The target is a calponin-homology (CH) domain-containing protein from Meloidogyne.

Target sequence: MSAPRSVASGVGAAVMNKQASKYNEVEGELLLNWIKKVTGENIAINGTRENFVKQLKDGTLLCKFANKIVPNSITKAQAKPNSTFQYMNNLELFLTFISSQGVPREEQFRAVDLVESRDLYSVCMTLNSLGRILERQGKTHPEQVKSSEILNLGTGDQVRLRV

Starting binder sequence: SEEESRRLRERIRRLVKEIKKSGPFEDGDLGPEAQEKIEEAYEIFQELEPEDEQEKQAKTMLKNAMNRGDYEEAWYVLFEFFRDMEREYRRSQ

The predicted pose of the binder on its target:
């Protein structure tokens, strides 16, 4: 028998092991706080992987975030998505906005990285790349992890420090 | 024609089901048989006129993934689109 048990699971596991371990919960919290401040949405901002995915997975918050940065930049998002495909579509609309802001393709996450929780570090990389661009324009940007907040990080593992 | 369009859509659905059943991944990559079926599904999809906005979006997402050579993303677009369609059919029963 071939191994058809979970095609998505097999592919996701291989990719996730390489980059996913770089996800930093302090960085995740700072990014969610940035999105909260920009959108005005009342969201939990703790940077646990669970919460980061929960807040961003369906793409609605990210599309609202884009529209606050550039009004009417995303007009076709599903406001109440009810399937994984609709989540992916919202995220693809957000990634089109990200491209329009000048974030290079290699600094962008793929929709599956977030929807399937495969590579949350790439999601953070995309948001930080956007933040650097916007900061140069004199616009909004996230707070960054301070060197003292990551001093106790072990051998490749990232540990969330209290801000 | 409508009949040809219906047959081609059914062929895509069968391709998706075949990949789902038989597509072993080797070291995290889709196998060559799965890639060939993804390519066939993509080619059929590009020739079809979309029936609604959701199908148009799926065609666009699939085209973008194939242009990048990203078979994993292409598969997830196909898988989730047809899973979503199956879920809508079940709700309508």
């Amino acid at each position: 028998m071939s191994a058809p048990r979970s095609v998505a699971s097999g592919v996701g596991a291989a990719v996730m092991n390489k980059q996913a371990s770089k996800y930093n919960e302090v960085e995740g919290e700072l990014l969610l706080n940035w999105i909260k401040k920009v959108t005005g949405e009342n969201i939990a901002i703790n940077g646990t992987r669970e919460n980061f995915v929960k807040q961003l997975k369906d793409g609605t918050l990210l599309c609202k975030f884009a529209n606050k940065i550039v009004p009417n930049s995303i007009t076709k998002a599903q406001a109440k998505p009810n399937s994984t495909f609709q989540y992916m579509n919202n995220l693809e609309l957000f990634l089109t906005f990200i491209s329009s802001q000048g974030v290079p393709r290699e600094e962008q996450f793929r929709a599956v990285d977030l929807v399937e929780s495969r590579d949350l570090y790439s999601v953070c990389m995309t948001l930080n790349s956007l933040g650097r661009i916007l900061e140069r324009q004199g616009k909004t940007h996230p707070e960054q992890v301070k060197s003292s907040e990551i001093l106790n990080l072990g051998t490749g593992d990232q540990v969330r420090l209290r801000v | 024609s409508e009949e040809e369009s219906r047959r081609l859509r059914e062929r895509i659905r069968r391709l998706v089901k075949e990949i789902k059943k038989s597509g072993p991944f080797e070291d995290g990559d889709l196998g060559p048989e799965a890639q060939e079926k993804i390519e066939e599904a993509y080619e059929i999809f590009q020739e079809l006129e979309p029936e609604d906005e959701q199908e148009k979006q799926a065609k666009t997402m699939l085209k973008n993934a194939m242009n990048r050579g990203d078979y994993e993303e292409a598969w997830y677009v196909l898988f989730e689109f047809f899973r979503d369609m199956e879920r809508e059919y079940r709700r309508s029963q």

Every structure here is predicted, and every binding outcome is inferred from those structures rather than measured.

Trial 1 makes the binder edit Glu72Ala in helix 4, where the glutamate grazes target Arg110. The edit appears detrimental to predicted binding. No reliable pose emerges, perhaps because an acid near that arginine helps orient the binder.

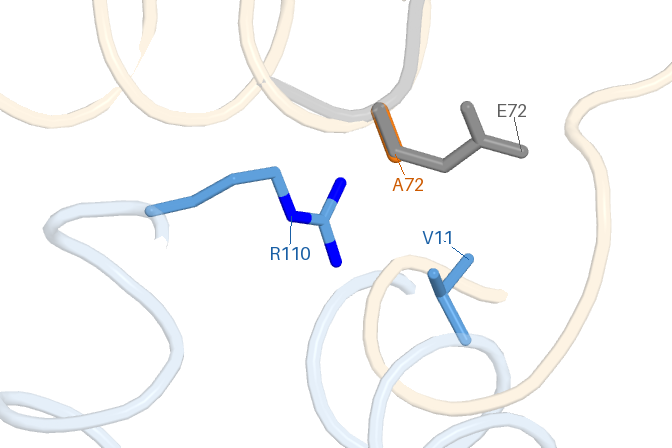
Glu72Ala laid onto the parent's pose near target Val11 and Arg110, with the old side chain gray, the new one orange and target residues blue. These views use one predicted model apiece and draw its polar contacts as dashes; the discussion ignores those that don't recur across predictions.

Trial 2 pairs Phe25Ile, at a loop position without steady target contact, with Ala58Leu in helix 3, where alanine packs against target Phe85. The variant's predicted hold is weaker, and its placement is uncertain. Leucine may crowd Phe85, though either edit could be responsible.

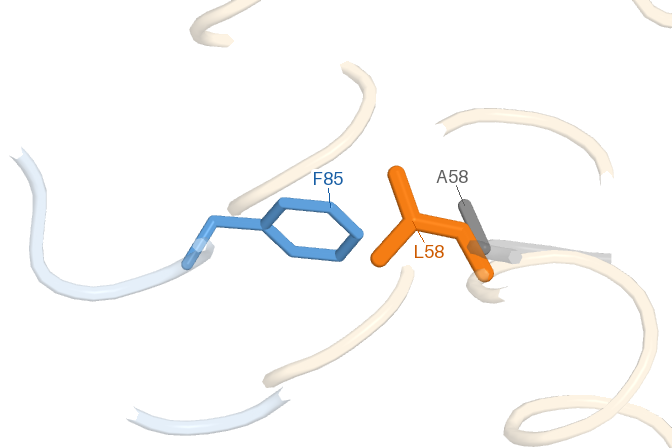
Ala58Leu laid onto the parent's pose beside target Phe85.

Trial 3 assesses Asp84Asn in helix 4, where aspartate hydrogen-bonds to target Ser83. The binder is predicted to underperform the parent and has no dependable pose. Asparagine keeps the size but drops the charge, suggesting that a carboxylate is the better partner here.

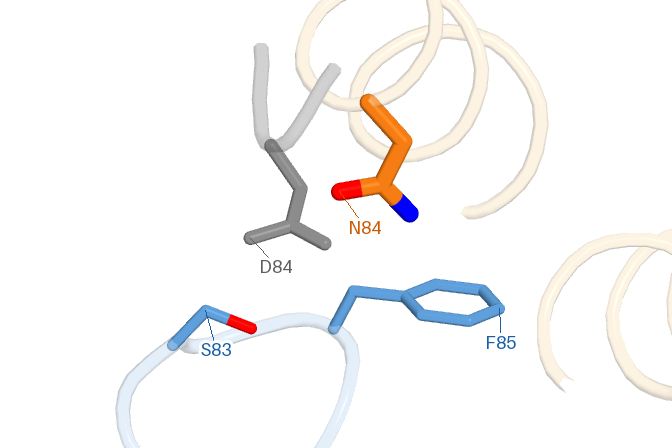
Asp84Asn laid onto the parent's pose near target Ser83 and Phe85.

Trial 4 combines Ser22Gly in helix 1 with Arg87Tyr in helix 4. The serine has no steady target contact, and the arginine brushes target Asn82 and Ser83. The pair appears detrimental to computed binding, leaving the pose unresolved. Glycine may loosen its helix, but the edits cannot be separated.

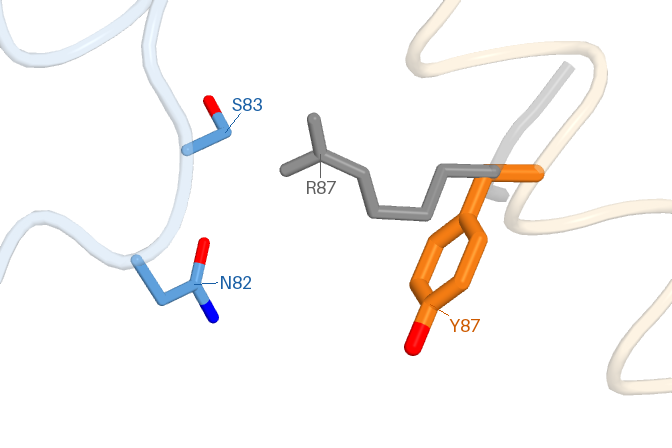
Arg87Tyr with target Asn82 and Ser83.

Trial 5 makes Gly23Leu, at a loop glycine with no lasting target contact. The modelled hold is weaker, with no trustworthy placement. Contacts do not explain this, although the loop may need a backbone shape that glycine adopts more easily.

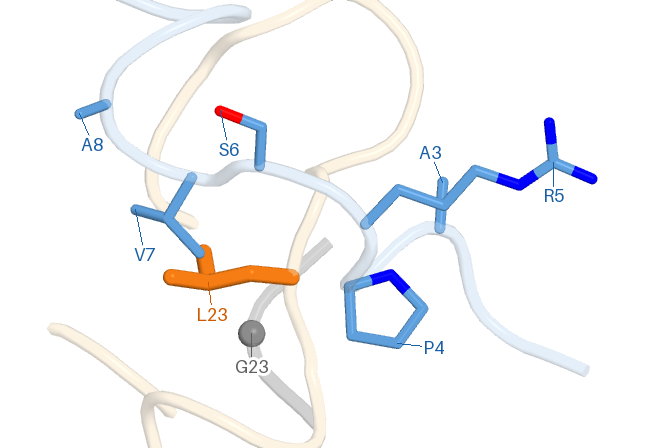
Gly23Leu laid onto the parent's pose near target residues Ala3 through Ala8.

Trial 6 assesses Asp70Tyr with Glu80Ala. The loop aspartate packs against target Arg110 and forms a salt bridge with it, while the helix 4 glutamate lies against target Thr84 and Phe85. The binder is predicted to perform like the parent, which is retained.

In a shifted pose, Tyr70 only skims target Arg105 and Arg110, and Ala80 keeps the packing. Binder Arg83 gains a hydrogen bond to target Thr84, and binder Asp84 gains one to the backbone of target Phe85. These may offset the lost salt bridge.

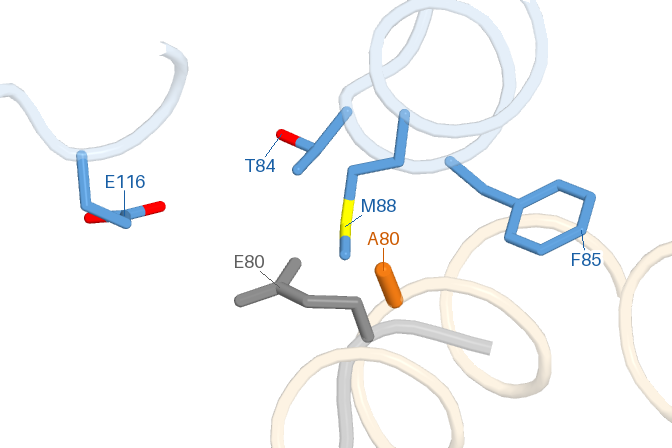
Glu80Ala with target Thr84, Phe85, Met88 and Glu116.

Trial 7 pairs Glu80Arg with Arg87Ser, replacing the helix 4 residues that pack against target Thr84 and Phe85 and brush target Asn82 and Ser83, respectively. The pair appears detrimental to predicted binding, and no clear pose results. Arginine may be too bulky at position 80, or the loss of Arg87 may matter.

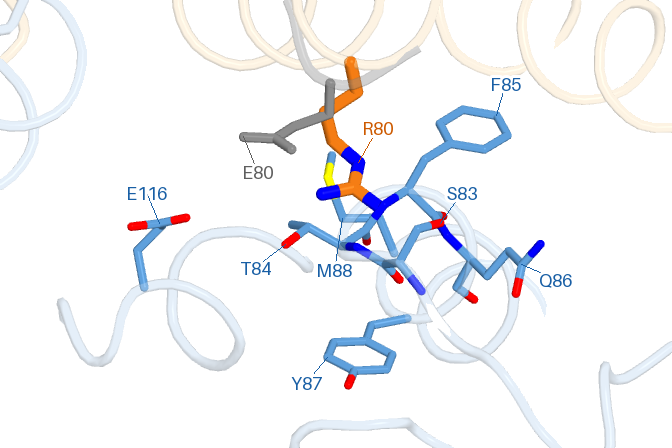
Glu80Arg laid onto the parent's pose near target Ser83 through Met88 and Glu116.

Trial 8 combines Asp27His, at a loop position lacking steady target contact, with Gln57Asp in helix 3. The glutamine packs against target Asn89 and hydrogen-bonds to it. The expected hold is weaker, and the model cannot place the binder confidently. Aspartate is shorter and has no amide donor, so it may serve Asn89 poorly, though His27 could also contribute.

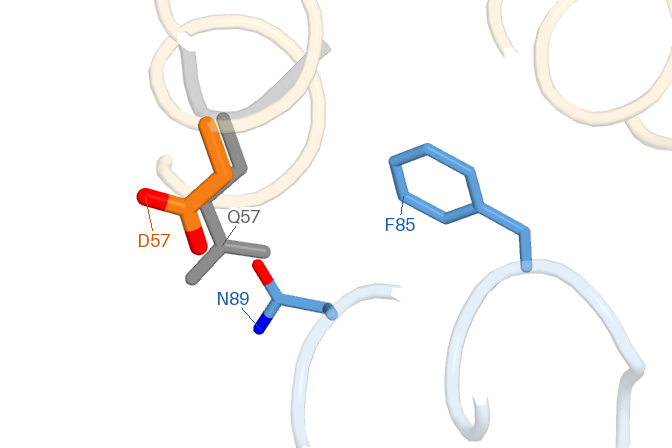
Gln57Asp laid onto the parent's pose near target Phe85 and Asn89.

Trial 9 assesses Phe25Trp with Glu80Gln. The loop phenylalanine has no consistent target contact, and the glutamate rests on target Thr84 and Phe85. The binder is predicted to underperform the parent, with an uncertain pose. The variant with Ala80 holds level without the charge, which may point to Trp25, but neither edit is isolated.

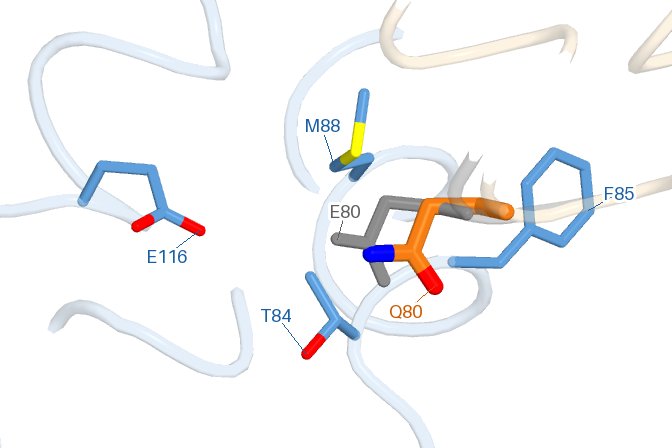
Glu80Gln laid onto the parent's pose near target Thr84, Phe85, Met88 and Glu116.

Trial 10 makes Tyr76Asp in helix 4, where tyrosine packs against target Met88. The edit appears detrimental to modelled binding, and no reliable pose remains. A short, charged side chain probably cannot replace the ring's nonpolar contact with methionine.

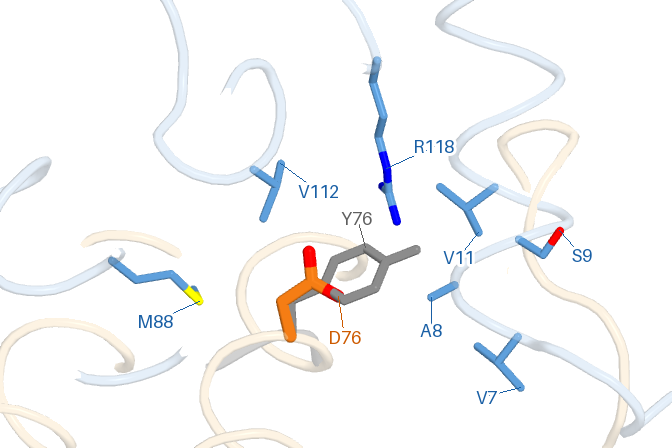
Tyr76Asp laid onto the parent's pose near target Ser9, Val11, Met88 and Val112.

Trial 11 pairs Gln54Leu with Ala65Asn, both in helix 3. The glutamine packs against target Phe85, and the alanine has no steady target contact. The variant's predicted hold is stronger, and it becomes the parent.

The pose shifts, with Leu54 against Phe85 and Asn65 just reaching target Glu92. Salt bridges appear from binder Arg68 to target Glu92 and from binder Glu72 to target Arg110. Leucine plausibly suits the aromatic ring, and asparagine offers the acid a donor, but neither can be credited alone.

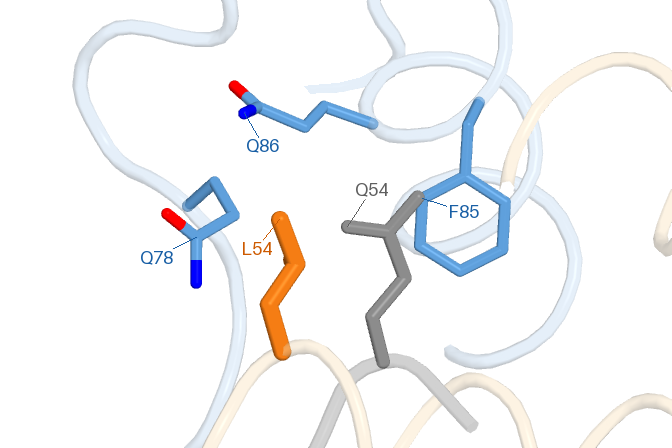
Gln54Leu with target Gln78, Phe85 and Gln86.

Trial 12 assesses Pro50Glu, at a loop proline without lasting target contact. The binder is predicted to outperform the parent, and the edit is carried forward. The pose shifts, yet Glu50 also makes no steady contact. The contacts offer no explanation, though a freer loop might let helix 3 settle differently.

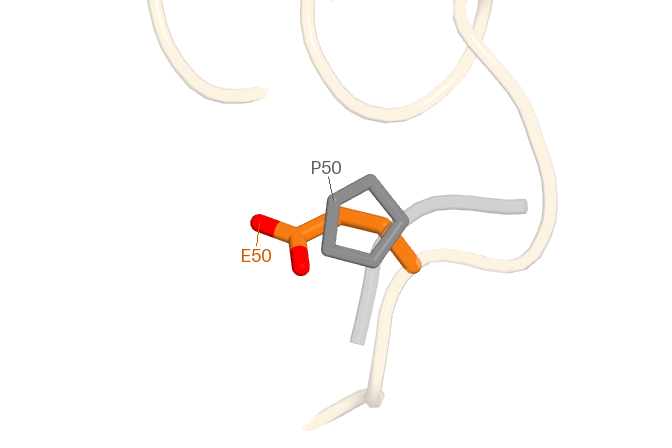
Pro50Glu, with no target residue close enough to draw.

Trial 13 makes Gln57Leu in helix 3, replacing the amide that packs against and hydrogen-bonds to target Asn89. The edit appears strongly detrimental to predicted binding, and no convincing pose survives. Leucine cannot hydrogen-bond through its side chain. Together with the Asp57 variant, this suggests a need for a long, neutral, polar residue.

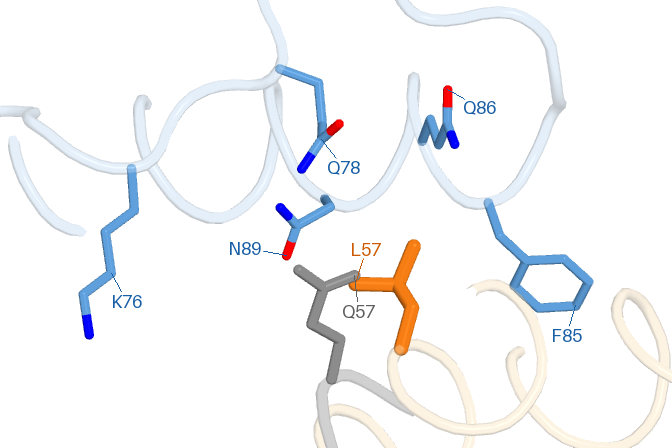
Gln57Leu with target Lys76, Gln78, Phe85, Gln86 and Asn89.

Trial 14 combines Gly28Tyr with Met61Leu. The loop glycine grazes target Ser6, and the helix 3 methionine packs against target Phe85, Met88, Asn89 and Glu92. The variant's computed hold is weaker.

Tyr28 makes no steady contact, and Leu61 keeps methionine's partners in a shifted pose. Binder Gln57 leaves its packing with target Asn89 for target Gln86 and a hydrogen bond to target Ser83. Binder Asn65 loses a hydrogen bond to target Glu92, and binder Glu80 comes off target Thr84. Branched leucine may seat the helix differently, or tyrosine may disturb the loop.

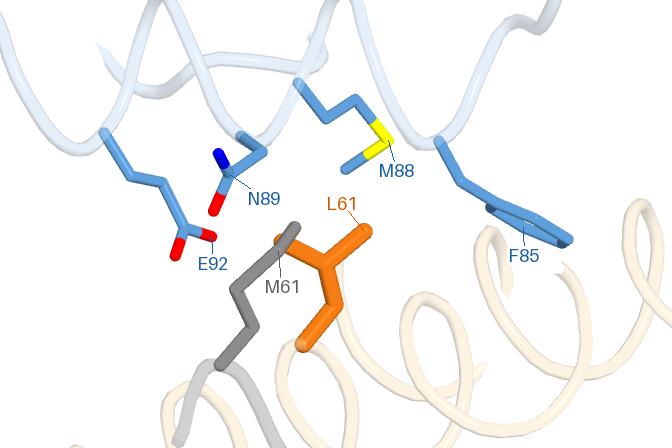
Met61Leu with target Phe85, Met88, Asn89 and Glu92.

Trial 15 assesses Ser22Ala in helix 1 with Val77Ile in helix 4. The serine has no steady target contact, and the valine lightly touches target Phe85 and Met88. The binder is predicted to far outperform the parent, and both edits are carried forward.

The pose shifts, Ala22 still lacks steady contact, and Ile77 adds only a glancing touch on target Glu92. So small a change in contacts hardly explains the gain. Alanine may stabilize its helix, and isoleucine may fill space beside the nonpolar patch.

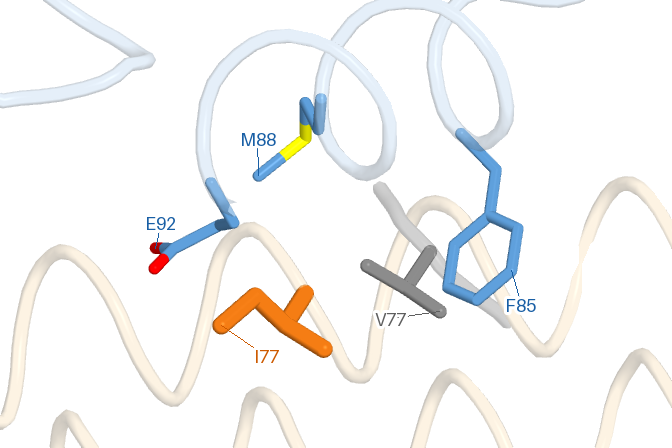
Val77Ile with target Phe85, Met88 and Glu92.

Trial 16 makes Glu72Asn in helix 4. The glutamate now packs against target Val11 and forms salt bridges with target Arg110 and Arg118. The edit appears strongly detrimental to expected binding.

Asn72 keeps no steady contact, and the pose shifts. Binder Gln57 comes off target Phe85, and binder Phe79 off target Ser9. A salt bridge from binder Glu53 to target Lys76 and a hydrogen bond from Gln57 to target Asn89 appear but do not compensate. As with Ala72, the likely cause is losing an acid that reaches the arginines.

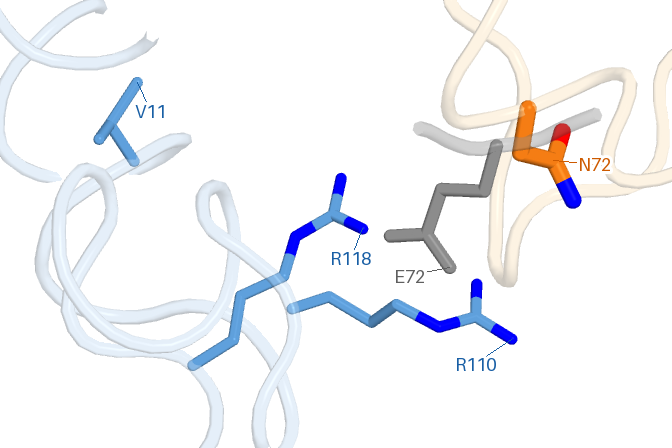
Glu72Asn with target Val11, Arg110 and Arg118.

Trial 17 makes Asn67Gln in helix 3, where asparagine has no lasting target contact. The predicted hold is essentially unchanged, and the parent is retained. Gln67 likewise makes no steady contact, so the longer amide probably has little to act on.

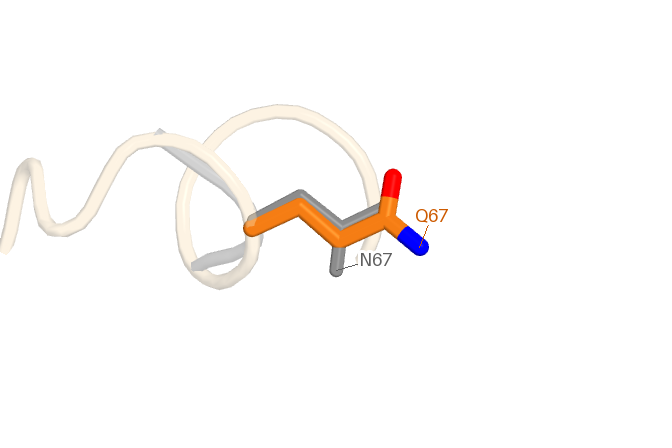
Asn67Gln, with no target residue close enough to draw.

The best design is the trial 15 variant, carrying Ser22Ala, Pro50Glu, Gln54Leu, Ala65Asn and Val77Ile. It is predicted to bind far better than the start, with a confidently modelled interface.

Final binder sequence: SEEESRRLRERIRRLVKEIKKAGPFEDGDLGPEAQEKIEEAYEIFQELEEEDELEKQAKTMLKNNMNRGDYEEAWYILFEFFRDMEREYRRSQ

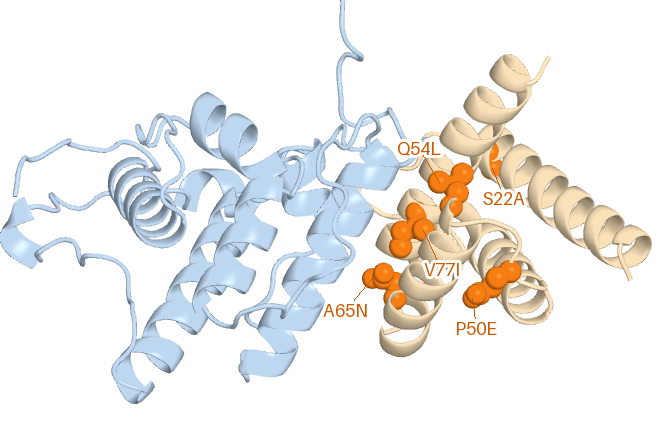
The final complex, with the target pale blue, the binder pale orange and side chains that differ from the start as orange spheres.

The predictions favor nonpolar cover for target Phe85 and Met88. Binder Leu54, Ala58, Met61 and Phe81 surround Phe85, while Met61 and Tyr76 pack against Met88, with Ile77 nearby. The aromatic Tyr76 also contacts target Val112 and hydrogen-bonds to target Glu116. Binder Pro24, Phe25, Trp75 and Phe79 engage the target loop from Ala8 to Gly12, partly through backbone hydrogen bonds.

Around this patch, the predictions favor a long acid at binder position 72 for target Arg110 and Arg118, glutamine at 57 beside target Asn89, and aspartate at 84 for target Ser83. Binder Asn65 supplies a hydrogen bond to target Glu92, and binder Asp70 a further, possibly replaceable, salt bridge to Arg110.

They disfavor neutralizing binder Glu72 or Asp84, and placing leucine at 57, aspartate at 76 or leucine at loop position 23. Extra bulk at 58 and branching at 61 also look risky, though the evidence for those comes only from paired edits.